Researcher: One acidic residue stands out on the target, an aspartate on a strand with no other acid among the site's residues. The target is bL25, a bacterial ribosomal protein known for binding 5S rRNA, and the binder is a nanobody. Here are the sequences, each numbered sequentially along the chain, not by an antibody scheme.
Target, bL25: MSIHFKLQAEVREGTGTATVKKLRRQGVVPGVIYGGGQRNYPVQVNAKEITDLLAHASSENVLVDLVVEGAKDKNKLVLIQAVQHNTLTRAITHIDFQAVREDEEIRATVPVFLSGEPVGVKQGGLLDHQVHQLEVRCLPKDLPESLTFDVTDLAMGQALHVGEVKFPQGVAPTTGGRVVIALIAETRTTKQAGAA
Starting nanobody: DVQLVESGGGLVQPGGSLRLSCAASGDLSGVVGMGWYRQAPGKQRELVATINRYGSINYADSVKGRFTISRDNAKNTVYLQMNSLRPEDTAVYYCNAQVLRPDGGLRDYWGQGTLVTVSS

Modelled complex:
């Protein structure tokens, strides 16, 4: 199940000398569109719109239906590849958009959530969620908003690996199957009771 | 500024091969893509192959399957392997780098060009 956000953009002209600070006072965030059989070209988006878009997204790697004013091909499906933030204010300062085709596999990083209360946690262990994002490959239509894996049956000392989970139809990991997603670790309290 | 130095051009017979190199130096922190363009006599400069910072590659239809672009990030060098060369590939080949400016604009830098002649 994929979600397509919508966004307006416009092509930026020239090699202006304005600072990022000046652009933010104008309410815009600069970006670059990559790929799509064309040279990379600069765009800008409304700062409030992109901030709101990302506030409703599960991750910053999202598919967006972009309408680009000033471009030859105005309607583009893009994947947000990177979002840069000011380290102090956390405001968005730059966005990389990768043009994608509906019939072409993409690679995207999606958030990983765990569901269920593991039996090992009920017995006093700690759930150690080691992988919070996974890179997957799929067609754009198949890109999930997130991945949720059930950990109910994990006992003390057990781990869940990438190769052991079921992915949605059309979705495959690029990460090795031996990578640990989550495990149930002993606590100090559990170890001390066992040693005593 | 970015400086680009091309090498590897020359005279080759039809069906032959050449490998072009483009070494980049200077302030490379803003480079978003590099590539090769060519300009034949009497024609406008045209895209041959590009590679962006995310590793995506684009080729002109006329060179697909014959040319391969690659990048060595450690050496800041981009290569163009040209196989099965044809007389119509005769042109001056230019290296290009696109650089992101602090204001969000893109600026092109070009090398001096290297001549490739394909003739029997």
């Amino acid at each position: 199940m994929s979600i397509h956000f919508k966004l307006q953009a416009e092509v930026r002209e020239g090699t202006g000398t304005a600072t990022v600070k000046k652009l933010r006072r104008q309410g815009v965030v600069p970006g670059v569109i990559y790929g799509g059989g064309q040279r990379n070209y600069p765009v800008q988006v409304n700062a409030k719109e992109i901030t709101d878009l990302l506030a409703h997204a599960s991750s910053e790697n999202v598919l967006v239906d972009l309408v680009v004013e000033g471009a030859k091909d105005k309607n583009k499906l893009v994947l947000i590849q990177a979002v840069q933030h000011n380290t102090l204010t956390r405001a968005i300062t730059h966005i990389d958009f990768q043009a994608v085709r509906e019939d072409e596999e993409i690679r995207a990083t999606v958030p990983v959530f765990l569901s269920g209360e593991p039996v090992g946690v009920k017995q006093g262990g700690l759930l150690d969620h080691q992988v919070h994002q996974l890179e997957v490959r799929c067609l754009p239509k198949d890109l999930p908003e997130s991945l949720t894996f059930d950990v109910t049956d994990l006992a003390m000392g057990q781990a869940l690996h990438v190769g052991e989970v079921k992915f949605p139809q059309g979705v495959a990991p690029t990460t090795g199957g031996r990578v640990v997603i989550a495990l149930i670790a002993e606590t100090r309290t559990t170890k001390q009771a066992g040693a005593a | 500024d970015v400086q680009l130095v091309e090498s590897g051009g020359g005279l080759v017979q039809p069906g032959g091969s050449l490998r072009l190199s483009c070494a980049a130096s200077g302030d490379l922190s803003g480079v978003v893509g590099m590539g090769w363009y060519r300009q034949a006599p009497g024609k406008q400069r045209e895209l041959v192959a590009t590679i962006n910072r995310y590793g995506s590659i684009n080729y002109a239809d006329s060179v697909k399957g014959r040319f391969t672009i690659s990048r060595d990030n450690a050496k800041n060098t981009v290569y163009l392997q040209m196989n099965s060369l044809r007389p119509e590939d005769t042109a001056v080949y230019y290296c290009n780098a696109q650089v992101l400016r602090p204001d969000g604009g893109l600026r092109d830098y070009w090398g001096q060009g290297t001549l490739v002649t394909v003739s029997s």

Modeller: That aspartate is target D96. The binder's CDR2 reaches it with a salt bridge from R53 and an H-bond from Y54, and both also pack on target Y34. CDR3 covers the rest: Q98 bonds to target N40, L100 packs on target H94, and D108 forms a salt bridge with target R39. All of this, structures and rankings alike, is computed; nothing here has been measured. The parent is whichever design currently ranks best, so for now it is the start.

Researcher: The first step is G33Y/Y54F. G33, in CDR1, only grazes target N40, while Y54 packs on target Y34, Q81 and D96 and H-bonds to D96. What happens?

Modeller: The double mutant is a much poorer predicted binder, and the parent stays. No reliable placement emerges, so new contacts can't be read. One likely factor is that phenylalanine has no hydroxyl with which to keep the D96 bond, but the bulk added at 33 may matter too.

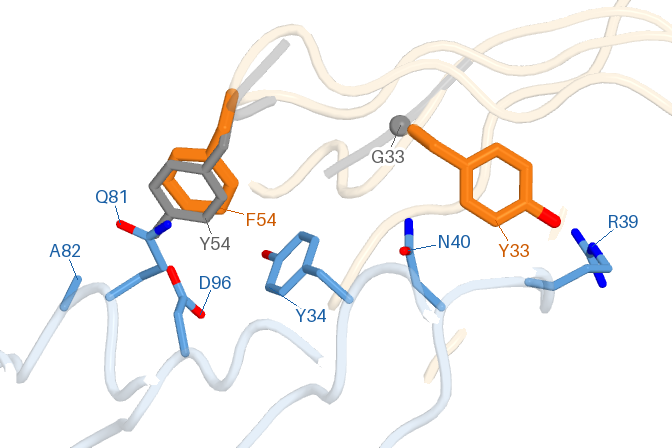
Close-up of G33Y/Y54F laid onto the parent's pose, old side chains gray, new ones orange, and target Y34, R39, N40, Q81, A82 and D96 blue. Here and below, any dashes link polar atoms that lie close in one sampled model; the text goes by what most predictions agree on, which may be fewer bonds.

Researcher: Next, S56I/G105E. In CDR2, S56 lightly touches target Q98; in CDR3, G105 sits near target R12 and P42.

Modeller: It is expected to be a far weaker binder, so neither mutation is kept. The pose is again too uncertain to show what I56 or E105 would touch. The old contacts were slight, so they don't explain so large a drop.

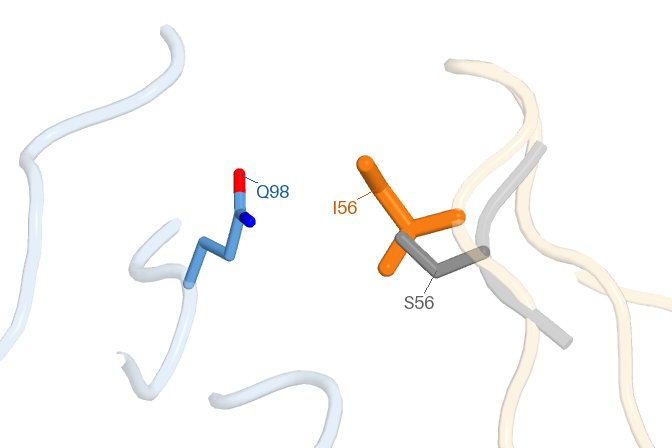
Close-up of S56I with target Q98.

Researcher: Now L100F/P102A, both in CDR3. L100 packs on target H94, and P102 just brushes target V20.

Modeller: The modelled interface deteriorates, plainly but less drastically, and the parent is unchanged. F100 actually packs on more of the target: P30, V32 and H94. A102 still only brushes V20. Nearby, D103 loses its H-bond to the backbone of target G16 and its packing there, which may outweigh the larger ring's gain.

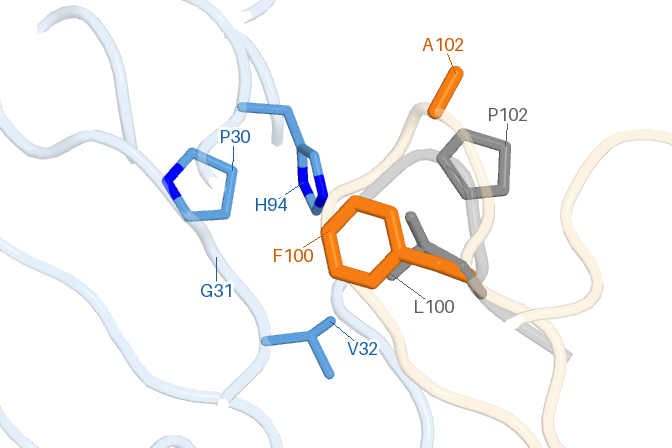
Close-up of L100F/P102A with target P30, G31, V32 and H94.

Researcher: The next step is G104Y/G105E, at neighbouring CDR3 glycines. G104 skims target R12, P30, G31 and P42; G105 skims R12 and P42.

Modeller: This pair is a better predicted binder and becomes the parent. Y104 packs on target V20, L23, P30 and H94, and its backbone H-bonds to R12. E105 makes only slight contact with target T15. R53 gains an H-bond to target Y34, while L106 gives up packing on V32 and P42. The likely reason is the aromatic surface Y104 lays on a largely nonpolar patch, though the step doesn't separate the two mutations.

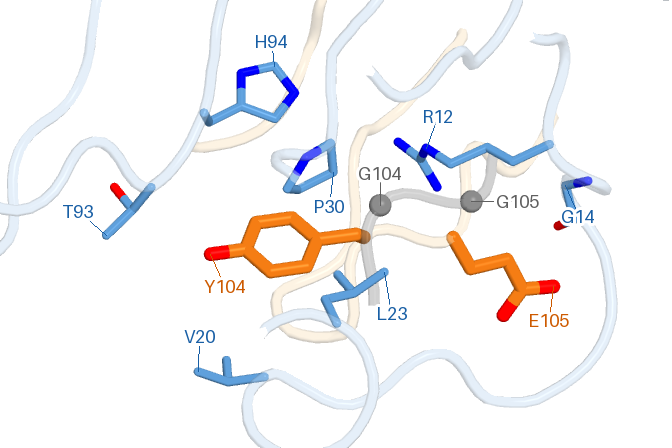
Close-up of G104Y/G105E with target R12, G14, V20, L23, P30, T93 and H94.

Researcher: On that new parent, take Y54M/D103Y. Y54 has its packing on target Y34, Q81 and D96 plus the D96 bond; D103, in CDR3, now only grazes target T17.

Modeller: It comes out far behind in the prediction, and the parent holds. Neither new side chain has a trustworthy position. Methionine is flexible and nonpolar, so it can't replace tyrosine's H-bond to D96, although D103Y could share the blame.

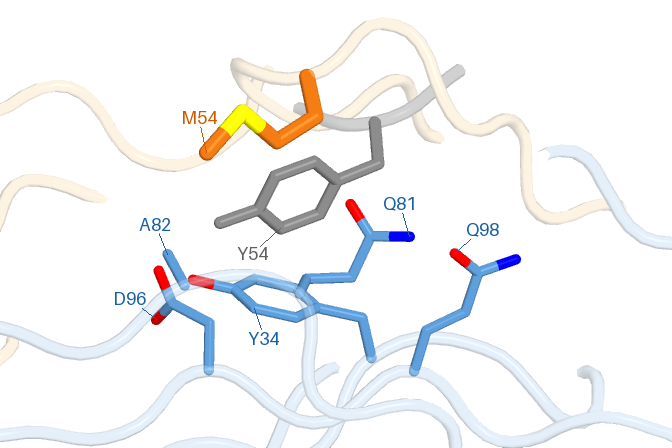
Close-up of Y54M with target Y34, Q81, A82, D96 and Q98.

Researcher: What about Y54F/Q98D? Y54 is as before. The binder's Q98, in CDR3, packs on target R39 and N40 and H-bonds to N40's side chain and backbone.

Modeller: A much weaker binder is expected, and both mutations are dropped. The model finds no dependable pose. F54 keeps the ring but not the hydroxyl that could bond to D96, and D98 replaces a neutral amide with a shorter, charged side chain; the step can't say which costs more.

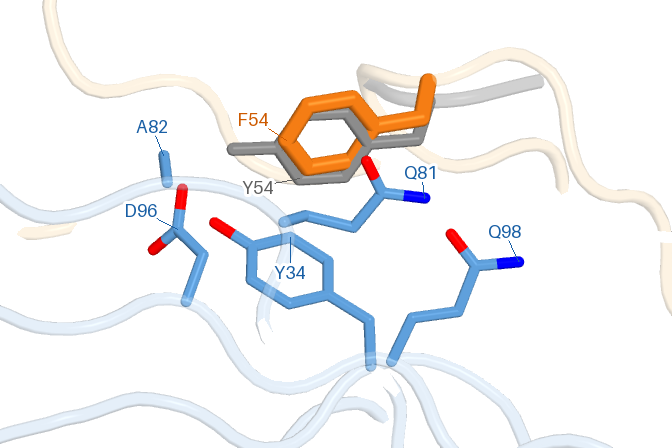
Close-up of Y54F laid onto the parent's pose, with target Y34, Q81, A82, D96 and Q98.

Researcher: Then G30R/E105P. G30, in CDR1, has no lasting contact with the target, and E105 lightly touches target T15.

Modeller: The modelled interface deteriorates badly, leaving the parent in place. The placement is too unsure to assign contacts to R30 or P105. Since both old residues contribute so little directly, their contacts don't account for the size of the loss.

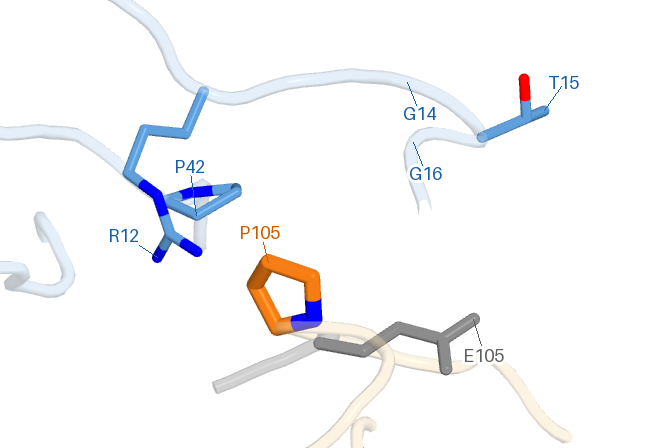
Close-up of E105P with target R12, G14, T15, G16 and P42.

Researcher: And L28I/E105G? L28, in CDR1, doesn't contact the target, and E105 has that light touch on T15.

Modeller: This is another much poorer predicted binder, and it isn't carried forward. Here the pose can be read. I28 and G105 touch nothing lasting, but N58 loses its packing on target G37, and Y104 loses both its backbone bond to R12 and its packing on V20. Framework L47 gains packing on target Q38. Why such quiet positions disturb their neighbours isn't clear from the contacts.

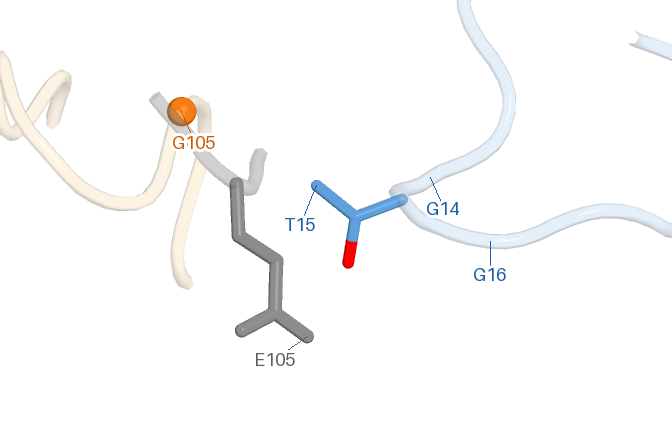
Close-up of E105G with target G14, T15 and G16.

Researcher: The next step is D103L/Y104Q. D103 grazes T17. Y104 packs on target V20, L23, P30 and H94, with its backbone bonded to R12.

Modeller: The pair comes out behind in the prediction, by a plain margin rather than a huge one. The parent remains. L103 packs on T17. Q104 keeps the backbone bond and adds side-chain H-bonds to R12 and H94, but its packing shrinks to P30, and L100 no longer packs on H94. Swapping an aromatic ring for a polar chain probably costs more here than the new bonds return.

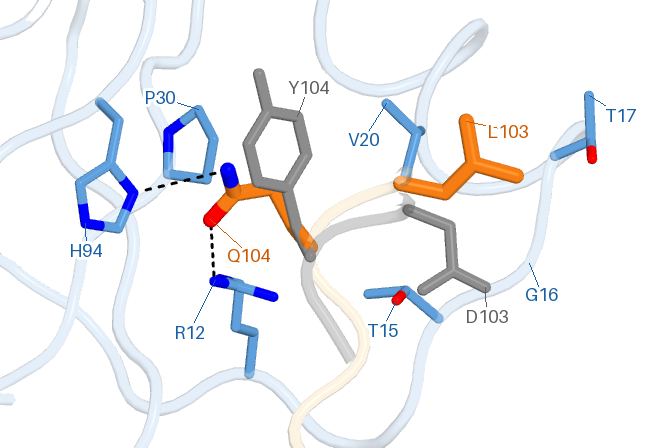
Close-up of D103L/Y104Q with target R12, T15, G16, T17, V20, P30 and H94.

Researcher: Consider Q98K/Y104K, which puts two lysines into CDR3. The binder's Q98 holds N40 and packs on R39; Y104 covers V20, L23, P30 and H94.

Modeller: It is expected to be a far weaker binder, so the parent is retained. No stable arrangement is predicted. Lysine brings positive charge close to target R39 at one position and into a mostly nonpolar patch at the other. Either could hurt, and they aren't tested apart.

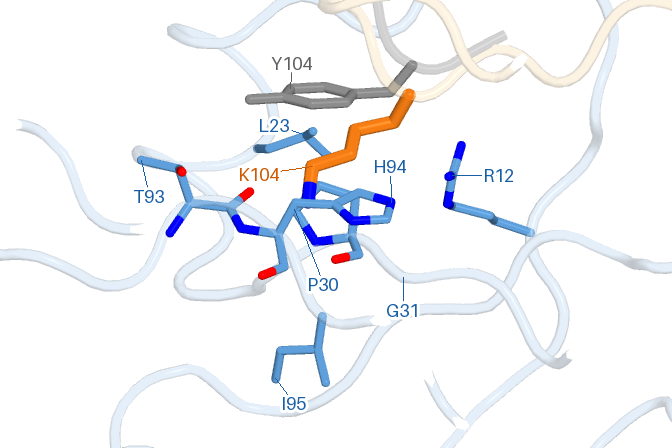
Close-up of Y104K laid onto the parent's pose, with target R12, L23, P30, G31, T93, H94 and I95.

Researcher: How does Y54F/Y104R fare? The first removes the hydroxyl beside D96; the second replaces the ring over V20, L23, P30 and H94.

Modeller: It is a much poorer predicted binder and is set aside. F54 still packs on Y34, Q81 and D96 but has lost the H-bond. R104 keeps the backbone bond to R12, packs on V20, P30 and H94, and bonds to target Q84. It also lies close to target R24, and that pairing of like charges is a plausible penalty. R53 loses its bond to Y34 as well, so the blame is shared.

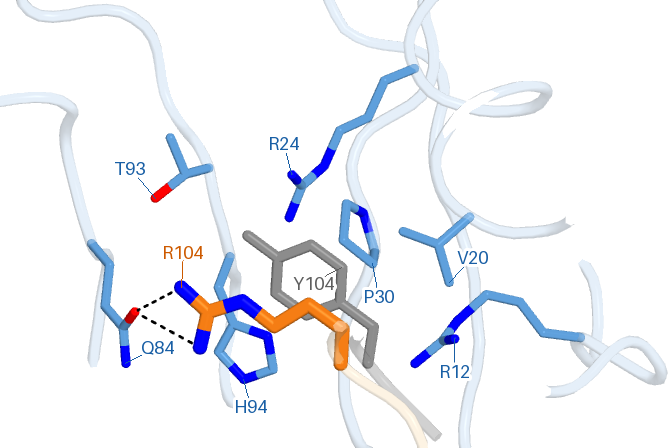
Close-up of Y104R with target R12, V20, R24, P30, Q84, T93 and H94.

Researcher: Next is Y54Q/D108T. Y54 has its usual contacts, and D108, late in CDR3, forms the salt bridge with target R39.

Modeller: The modelled interface deteriorates sharply, and the parent stands. Neither replacement settles into a credible position. Threonine has no charge, so it can't maintain the salt bridge, while glutamine gives up tyrosine's ring. Both losses probably count.

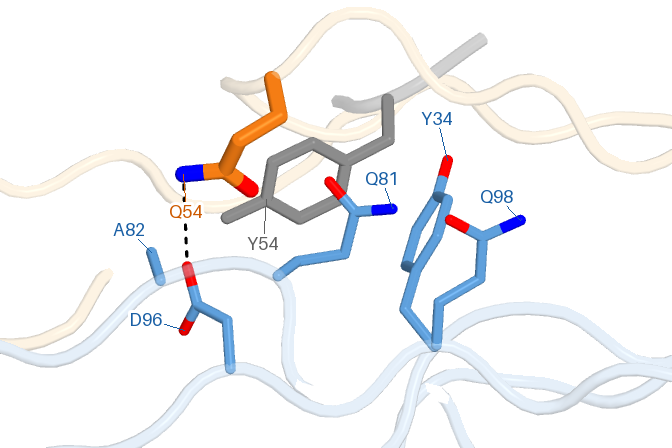
Close-up of Y54Q with target Y34, Q81, A82, D96 and Q98.

Researcher: Now V32I/Y104F. The binder's V32, in CDR1, packs on target Y34, and Y104 has its packing and backbone bond.

Modeller: In the prediction this one draws level with the parent, which is kept. I32 packs on Y34 and N40. F104 holds the backbone bond to R12 and packs on V20, P30, T93 and H94. E105 and L106 pick up contacts with target G14, while L106 leaves N40. Position 104 seems to need its ring more than its hydroxyl.

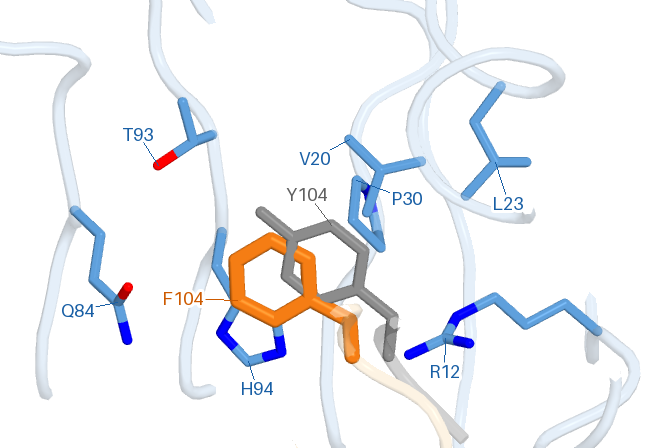
Close-up of Y104F with target R12, V20, L23, P30, Q84, T93 and H94.

Researcher: Then S56G/D108Y. S56 lightly touches target Q98, and D108 pairs with R39.

Modeller: This step comes out far behind in the prediction and isn't adopted. The pose is unreliable again. Tyrosine has no negative charge to offer R39, which is the likelier problem, though S56G isn't cleared.

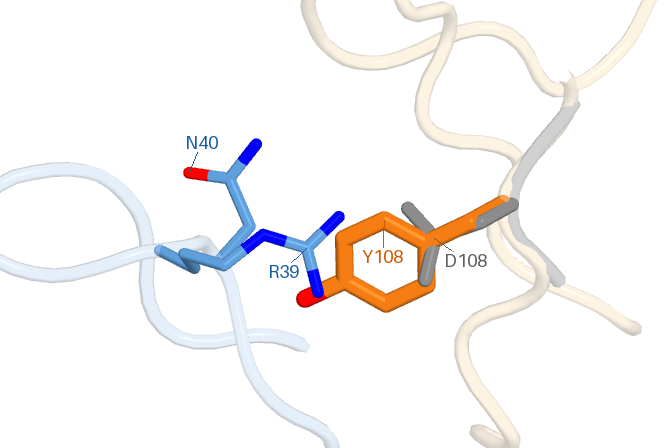
Close-up of D108Y laid onto the parent's pose, with target R39 and N40.

Researcher: What of R53Y/Y54G, side by side in CDR2? R53 packs on and bonds to Y34 and forms the salt bridge with D96; Y54 packs on Y34, Q81 and D96 and bonds to D96.

Modeller: A far weaker binder is expected, and the parent doesn't change. No pose is firm enough to interpret. Glycine has no side chain to replace Y54's packing or bond, so that loss alone could be serious, but R53Y is tested only alongside it.

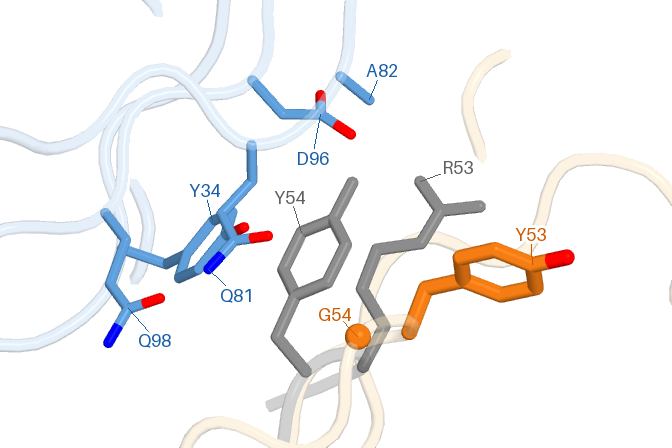
Close-up of R53Y/Y54G with target Y34, Q81, A82, D96 and Q98.

Researcher: The next step is G30Y/N58K. G30 has no steady contact; N58, in CDR2, packs on target G37.

Modeller: The modelled interface improves, and this double mutant is the new parent. Y30 packs on D96 and H-bonds to it. K58 H-bonds through its side chain to the backbone of G37. In exchange, R53 loses its salt bridge to D96 and its bond to Y34, and L106 trades N40 for P42. A plausible gain is that Y30 brings a ring and a hydroxyl to a spot where glycine offered nothing, but K58's share is unknown.

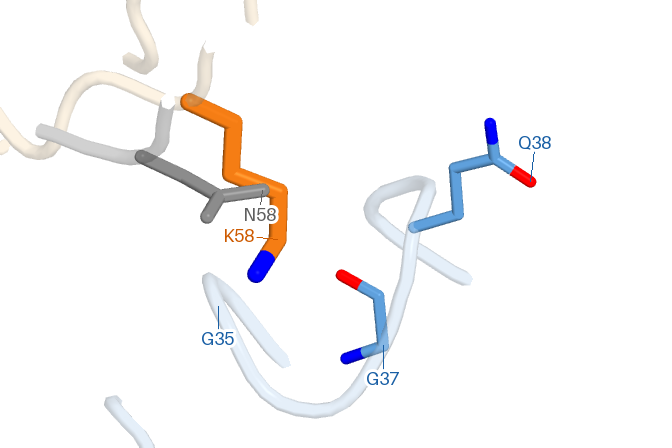
Close-up of N58K with target G35, G37 and Q38.

Researcher: On this parent, D103S/Y104H. D103 grazes target G16 and A18; Y104 packs on V20, L23, P30 and H94, with its backbone bonded to R12.

Modeller: The prediction puts it about even with the parent, so nothing is replaced. S103 only brushes A18 and T19. H104 keeps the backbone bond and packs on V20, P30 and H94, losing L23. L100 shifts from H94 to target V32. Histidine is also a flat ring, which may be why so much of the packing survives.

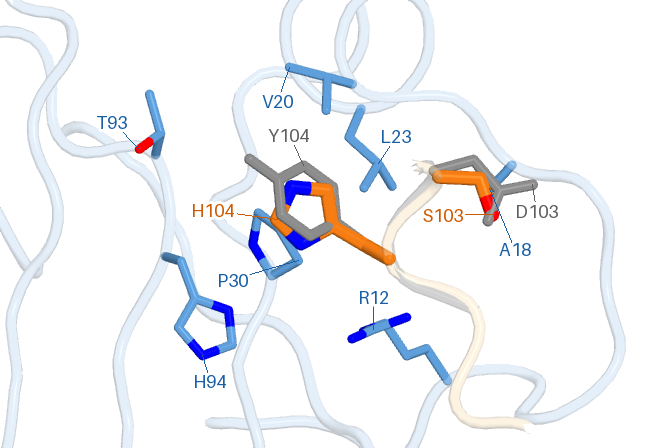
Close-up of D103S/Y104H with target R12, A18, V20, L23, P30, T93 and H94.

Researcher: And V32I/Y104D? The binder's V32 packs on target Y34 and N40, and Y104 is as just described.

Modeller: It is a much poorer predicted binder, and the parent stays. I32 packs on target V32 and Y34. D104 keeps only V20 and P30, losing the backbone bond to R12 along with L23 and H94. A small charged side chain suits this patch poorly. V32I also accompanied Y104F, which held level on the earlier parent, so suspicion falls mainly on the aspartate.

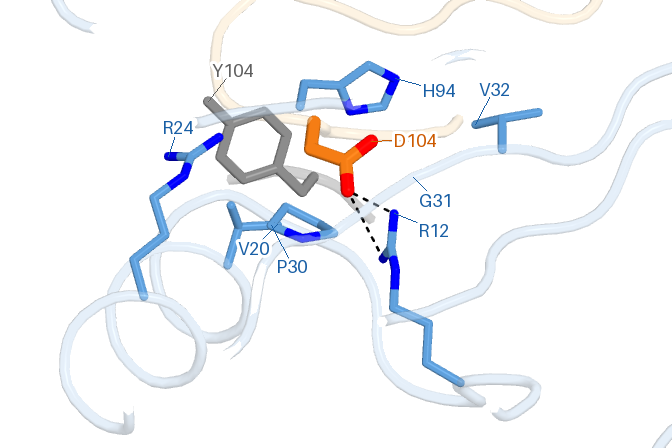
Close-up of Y104D with target R12, V20, R24, P30, G31, V32 and H94.

Researcher: Which design stands at the end?

Modeller: The parent from G30Y/N58K, which also carries G104Y/G105E. It is predicted to be a far stronger binder than the start, with moderate confidence in its interface.
Final nanobody: DVQLVESGGGLVQPGGSLRLSCAASGDLSYVVGMGWYRQAPGKQRELVATINRYGSIKYADSVKGRFTISRDNAKNTVYLQMNSLRPEDTAVYYCNAQVLRPDYELRDYWGQGTLVTVSS

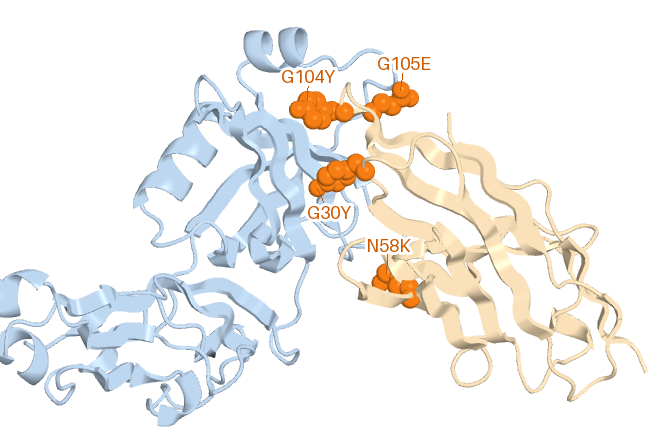
The whole final complex, target pale blue and binder pale orange, with the side chains that differ from the start as orange spheres.

Researcher: What does this target want from a binder?

Modeller: The predictions favor an aromatic side chain at 104, over target V20, L23, P30 and H94. Tyrosine is in the best design, and phenylalanine and histidine hold level in their pairs. Glutamine does worse, and the pairs with lysine, arginine or aspartate do far worse, so charge is best avoided there.

They also favor keeping Y54, whose ring packs on Y34, Q81 and D96 and whose hydroxyl can bond to D96. Every pair that replaces it, with phenylalanine, methionine, glutamine or glycine, falls far behind, though never in isolation. Y30 adds a second tyrosine at D96, and the best design no longer shows R53's salt bridge there.

Around R39 and N40, the safer choice is to keep D108's negative charge and Q98's neutral amide; all pairs altering either do much worse, again with partners that may contribute. K58 suits the backbone of G37, but its own value isn't isolated. L100 is best left alone, since the pair with phenylalanine loses ground despite wider packing.

Finally, light contact doesn't mean freedom to change. Pairs altering S56 fare badly, as do those replacing E105 with proline or glycine, for reasons the contacts leave open. D103 looks more tolerant, at least of serine.